# Nanobody mutants against a halobacterial output domain

The target is a Halobacterial output domain-containing protein from Halobacteria, possibly just one of its domains.

Target sequence: MTRTDLLTEVVKAVAAADGVEPSAVEPLHEYIDPEVLYRLDGVENDTEWRFTFRYGTHYVTISHDSRVVVDGDFHRSERSA

Starting nanobody (both chains are numbered sequentially): EVQLAESGGGLVEPGGSLRLSCAASGRISRINSMGWGRQAPGKQRELVATINSGGSTNYVDSVKGRFTISRDNAKNTVYLQMNSLKPEDTAVYYCNALALLYSGDIVPSWGQGTQVTVSS

A model of the two together, with the target as the first chain:
Amino acid sequence: MTRTDLLTEVVKAVAAADGVEPSAVEPLHEYIDPEVLYRLDGVENDTEWRFTFRYGTHYVTISHDSRVVVDGDFHRSERSA
Amino acid sequence: EVQLAESGGGLVEPGGSLRLSCAASGRISRINSMGWGRQAPGKQRELVATINSGGSTNYVDSVKGRFTISRDNAKNTVYLQMNSLKPEDTAVYYCNALALLYSGDIVPSWGQGTQVTVSS
């Protein structure tokens, strides 16, 4: 997955969690430097890893298999990255 | 978790050179990426140079050709060679690492910073 695809998937996932259009989601760069997400593409694919960061009121987890999970359900209490 | 120790900052004349060093330590499975960011007064911190475990580097345009990042994987240490320094390079320089912990979590870490001042 390319850097552009990952950024898009994160924004889409947060938008879905909030029930809004992706254009209504707060800018990603206010919560994480997009270059950090780019550097994740350089991590070896055969190593299991996950990366969690805060995006608005959500915690977003990205994993080695390119899955994006938003812990934005009723509890929204995960640690900030 | 991860501890970063920067050194090498200081005061230098325009056109001069400095070499920054940063050593990473802690309970780390591996260091996947290291880099340097800087924050000038009144500005947001920006990453200026990064290097991954395979040696691939990236630079922002304003430092290309003048700054060189390198790493010593055996020492978990990253270096930033800064040549042809300009007054606009004046900033606090922060070491950065993306470290894979034994838990499987990747954790970004920033050092305490080292002041670089380029005086005219």

All structures and effects on binding described here are computed, not measured.

## 1. p.Leu100Tyr

Leu100, in the nanobody's CDR3 loop, rests against target Trp49. What happens when it becomes aromatic?

Prediction: The change is predicted to weaken binding, so the starting design remains the parent. The mutant cannot be placed reliably on the target; a rigid ring may fit poorly where leucine sat.

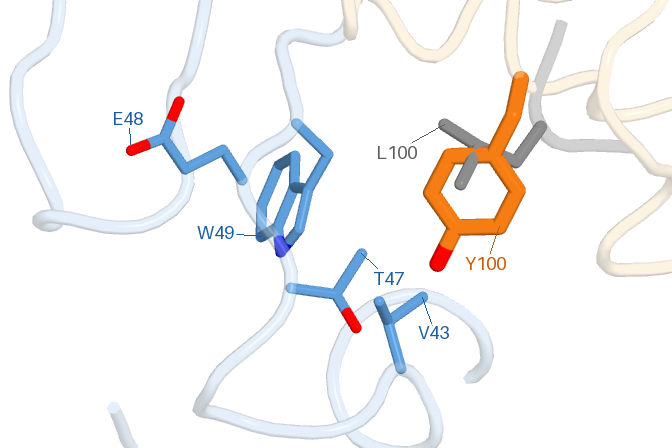
Close-up of p.Leu100Tyr by target Val43, Thr47, Glu48 and Trp49, with the old side chain gray, the new one orange and target residues blue. Throughout, dashed lines are the polar contacts of just the one model drawn; the text goes by what most predictions agree on, which may be fewer bonds.

## 2. p.Ser103Thr

CDR3 Ser103 makes a backbone hydrogen bond with Arg50, on a target strand. Does an added methyl group matter?

Prediction: The change is predicted to be harmless, but brings no gain and is not kept. The bond persists, probably because it depends little on the side chain.

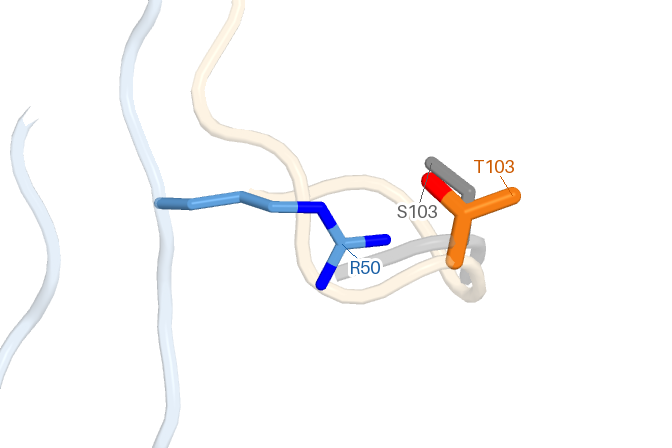
p.Ser103Thr beside target Arg50.

## 3. p.Ser33Arg

CDR1 Ser33 hydrogen-bonds to Arg39, on a target helix. How does arginine fare here?

Prediction: This mutant ranks lower and is dropped. Its position on the target is uncertain, and the likely trouble is a long, positive side chain facing another.

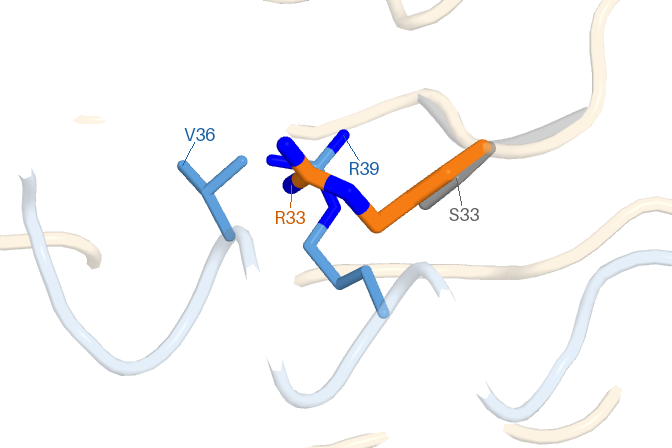
p.Ser33Arg, overlaid on the parent's pose, near target Val36 and Arg39.

## 4. p.Asp105Gly

CDR3 Asp105 lies against target Arg50 and forms a salt bridge with it. What does removing the side chain do?

Prediction: Binding is predicted to weaken, and Asp105 stays. No dependable complex emerges. Glycine gives up the charge pairing and may also loosen the loop.

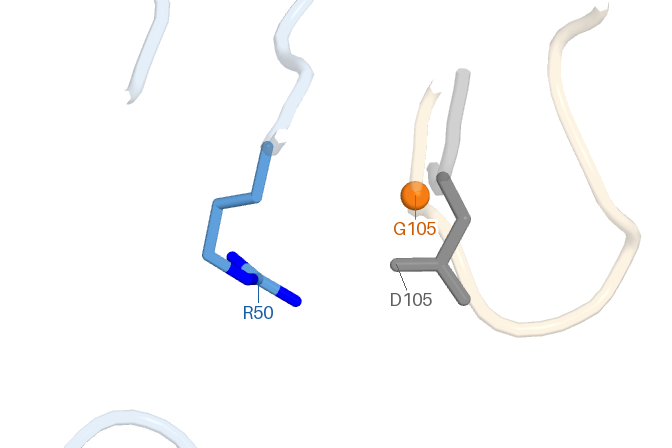
p.Asp105Gly beside target Arg50.

## 5. p.Asn96Ile

Asn96, early in CDR3, hydrogen-bonds to target Arg39. How does a hydrophobic residue of similar size compare?

Prediction: The mutant is expected to be a weaker binder and is set aside. Its binding mode is unresolved, but isoleucine's side chain cannot accept a hydrogen bond, which may leave Arg39 short of a partner.

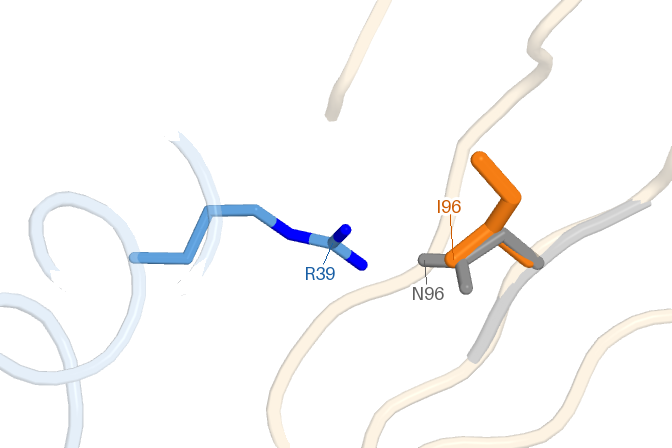
p.Asn96Ile, overlaid on the parent's pose, near target Arg39.

## 6. p.Arg30His

CDR1 Arg30 reaches a target loop, forming a salt bridge with Glu44 and a hydrogen bond with Thr47. What follows from histidine here?

Prediction: The change is predicted to be harmful and is discarded. The complex becomes uncertain. Shorter and mostly uncharged, histidine may suit this loop less well in this parent.

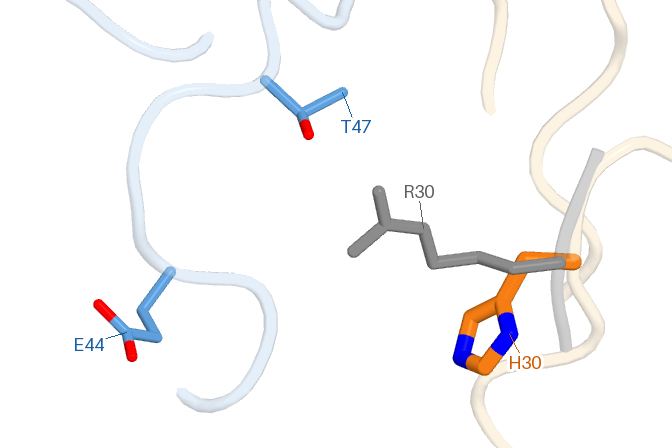
p.Arg30His near target Glu44 and Thr47.

## 7. p.Gly104Arg

CDR3 Gly104 pairs backbone to backbone with target Arg50. What does a long, charged side chain do here?

Prediction: The change is predicted to strengthen binding, and this mutant becomes the parent. Arg104 keeps the pairing and adds a hydrogen bond to the backbone of target Glu48, plausibly giving CDR3 another anchor.

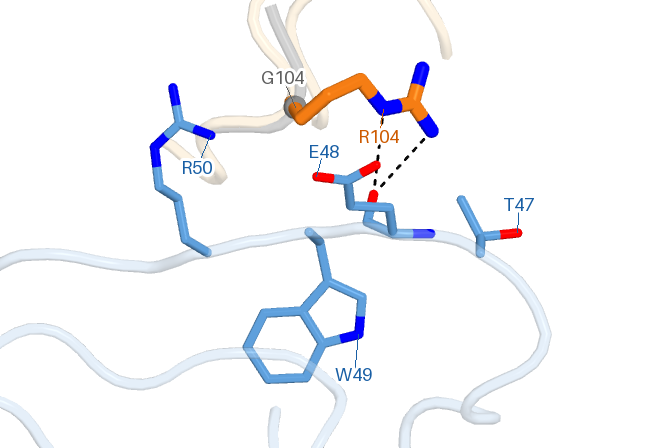
p.Gly104Arg near target Thr47, Glu48, Trp49 and Arg50.

## 8. p.Arg30Thr

In the current parent, nanobody Arg30 hydrogen-bonds to target Thr47, without the Glu44 salt bridge. How does threonine compare?

Prediction: The two rank about equally, and Arg30 stays. Thr30 makes no consistent target contact, so the Thr47 bond seems dispensable here. The histidine result may reflect its different parent, or the ring itself.

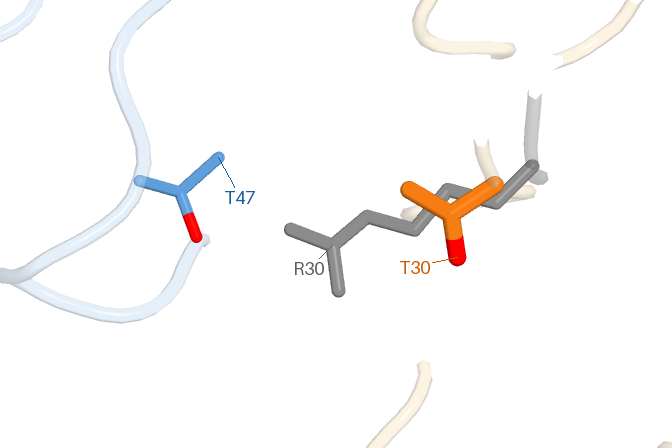
p.Arg30Thr near target Thr47.

## 9. p.Asp105Thr

Nanobody Asp105 still lies against target Arg50 in a salt bridge. What about a neutral, polar replacement?

Prediction: This mutant is predicted to bind more weakly and is not kept. It has no reliable placement. Both threonine and glycine remove the negative charge, suggesting that the salt bridge matters.

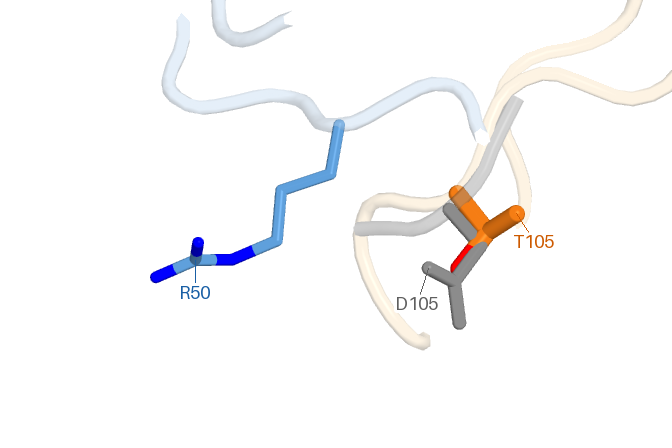
p.Asp105Thr beside target Arg50.

## 10. p.Ile106Val

CDR3 Ile106 nestles against target Leu40, Trp49 and Phe51 and pairs with the backbone of Arg50. What does trimming one carbon do?

Prediction: Predicted binding is essentially unchanged, so the parent stands. Val106 loses touch with Phe51 but keeps the other contacts, which apparently suffice.

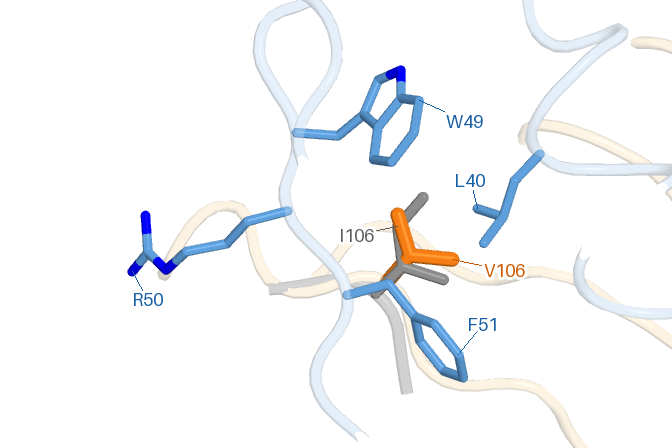
p.Ile106Val among target Leu40, Trp49, Arg50 and Phe51.

## 11. p.Ile106Trp

Nanobody Ile106 still fills that hydrophobic patch of target Leu40, Trp49 and Phe51. How does the largest side chain fare?

Prediction: A much weaker binder is expected, and the change is dropped. No trustworthy complex is found. Tryptophan probably overfills the space and may disturb the backbone pairing with target Arg50.

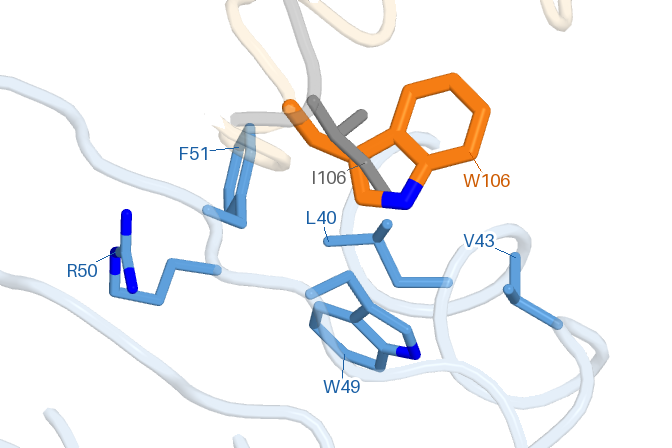
p.Ile106Trp among target Leu40, Val43, Trp49, Arg50 and Phe51.

## 12. p.Leu100Phe

Nanobody Leu100 still leans on target Trp49. What does a ring without tyrosine's hydroxyl do?

Prediction: The mutant ranks far lower, and Leu100 stays. Again the placement is uncertain. Since both aromatics lose ground, the ring's bulk or shape is a likelier cause than the hydroxyl.

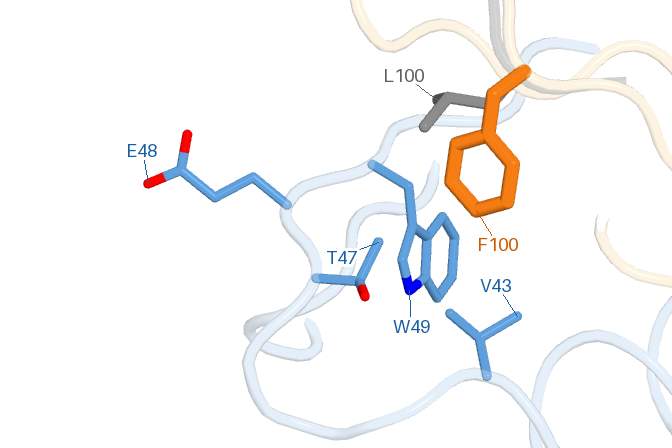
p.Leu100Phe near target Val43, Thr47, Glu48 and Trp49.

## 13. p.Asn32Leu

CDR1 Asn32 only grazes Val43, in a target loop. What happens when its amide gives way to hydrocarbon?

Prediction: Tighter binding is predicted, making this the new parent. Leu32 settles against Val43, and nanobody Leu98 gains contact with target Leu40. Leucine probably matches this nonpolar surface better and extends the hydrophobic patch.

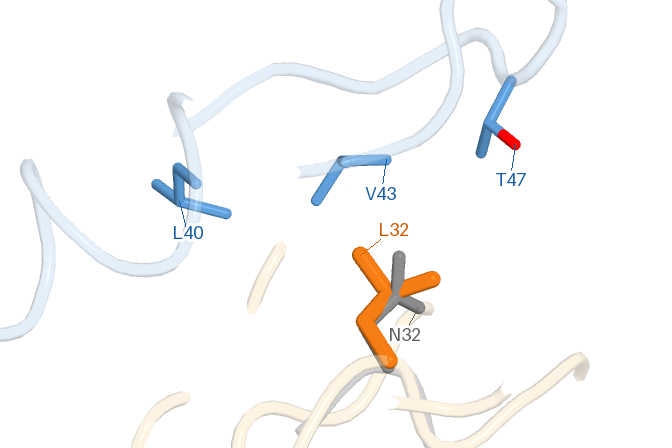
p.Asn32Leu near target Leu40, Val43 and Thr47.

## 14. p.Ile106Val

Nanobody Ile106 touches target Leu40, Trp49 and Phe51 and pairs with the Arg50 backbone. What does valine do in a parent carrying Leu32?

Prediction: Here it is predicted to be helpful, and the mutant becomes the parent. Val106 keeps all these contacts, including Phe51. Leu32 may alter the fit to favor a smaller neighbor, though the contacts alone do not explain the gain.

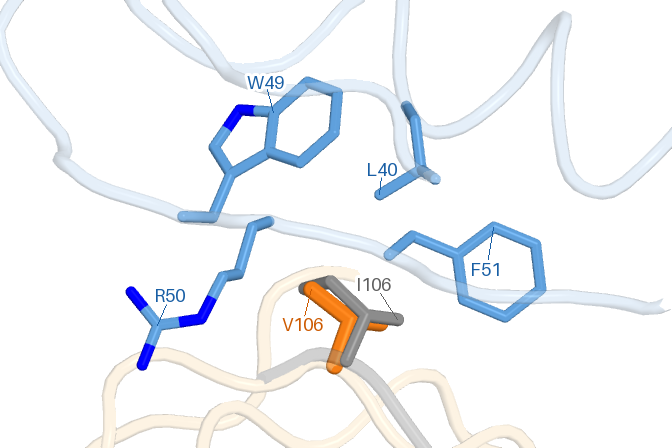
p.Ile106Val in the Leu32 parent, among target Leu40, Trp49, Arg50 and Phe51.

## 15. p.Ser33Asn

Nanobody Ser33 still hydrogen-bonds to target Arg39. How does a somewhat larger neutral residue compare?

Prediction: The ranking hardly moves, and Ser33 stays. Asn33 keeps the hydrogen bond and also lies against Arg39, but that extra contact seems to add little.

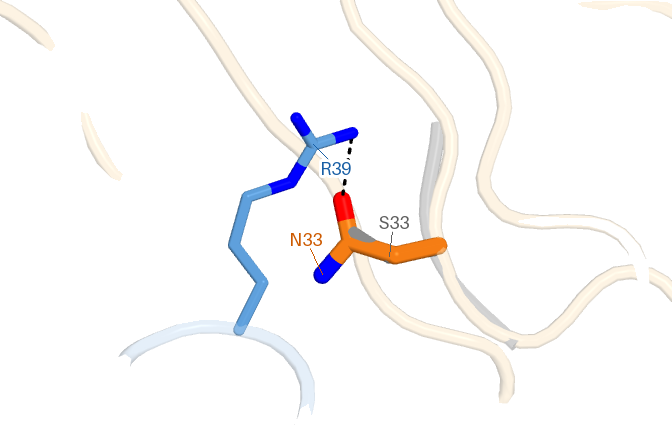
p.Ser33Asn beside target Arg39.

## 16. p.Ser33Glu

What if nanobody Ser33, hydrogen-bonded to target Arg39, is replaced by a negatively charged residue?

Prediction: The change is predicted to weaken binding and is not kept. Glu33 lies against Arg39 and forms a salt bridge, but CDR2 Thr50 loses its contact with that arginine. With arginine also unfavorable and asparagine tolerated, position 33 seems to prefer short, neutral side chains.

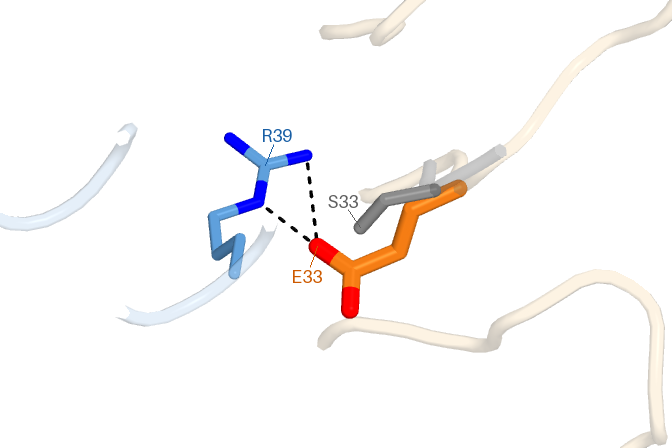
p.Ser33Glu beside target Arg39.

## What this target wants from a binder

The best design is mutant 14, carrying p.Asn32Leu/p.Gly104Arg/p.Ile106Val. It ranks far higher than the starting nanobody, although its predicted interface is only moderately certain.

Final sequence: EVQLAESGGGLVEPGGSLRLSCAASGRISRILSMGWGRQAPGKQRELVATINSGGSTNYVDSVKGRFTISRDNAKNTVYLQMNSLKPEDTAVYYCNALALLYSRDVVPSWGQGTQVTVSS

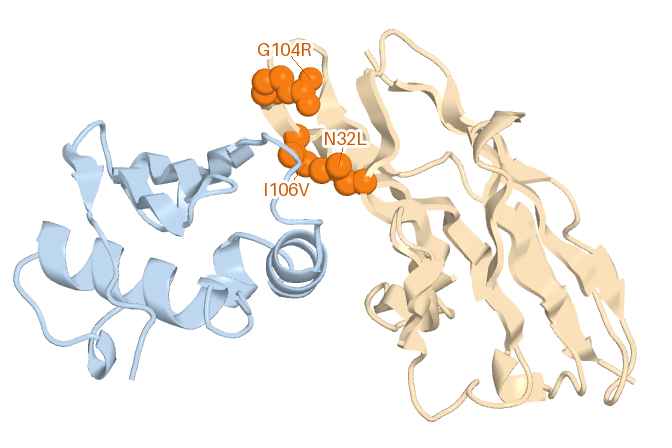
The final complex, with the target pale blue, the nanobody pale orange and the changed side chains as orange spheres.

Along the target strand, the predictions favor CDR3 backbone bonds to Arg50 from nanobody positions 103 to 106, with those from 104 and 106 present in the final design. They also favor an acidic residue at 105 to pair with Arg50, and arginine at 104 to reach the target's Glu48 backbone.

On the hydrophobic surface, they favor aliphatic side chains: nanobody Leu32 against target Val43, Leu100 against Trp49, and Val106 against Leu40, Trp49 and Phe51, where valine's edge over isoleucine appears only with Leu32. Nanobody Leu98, Pro108 and framework Leu47 add contacts but are untested.

Around target Arg39, they favor compact, neutral hydrogen-bonding partners: serine or asparagine at nanobody position 33 and asparagine at 96. Position 30 appears less demanding, tolerating threonine once Arg104 is present, though histidine ranks lower in the starting design.

The predictions argue against aromatic rings at nanobody positions 100 and 106, losing the charge at 105, a hydrophobic residue at 96, and long, charged side chains at 33, even one that forms a salt bridge.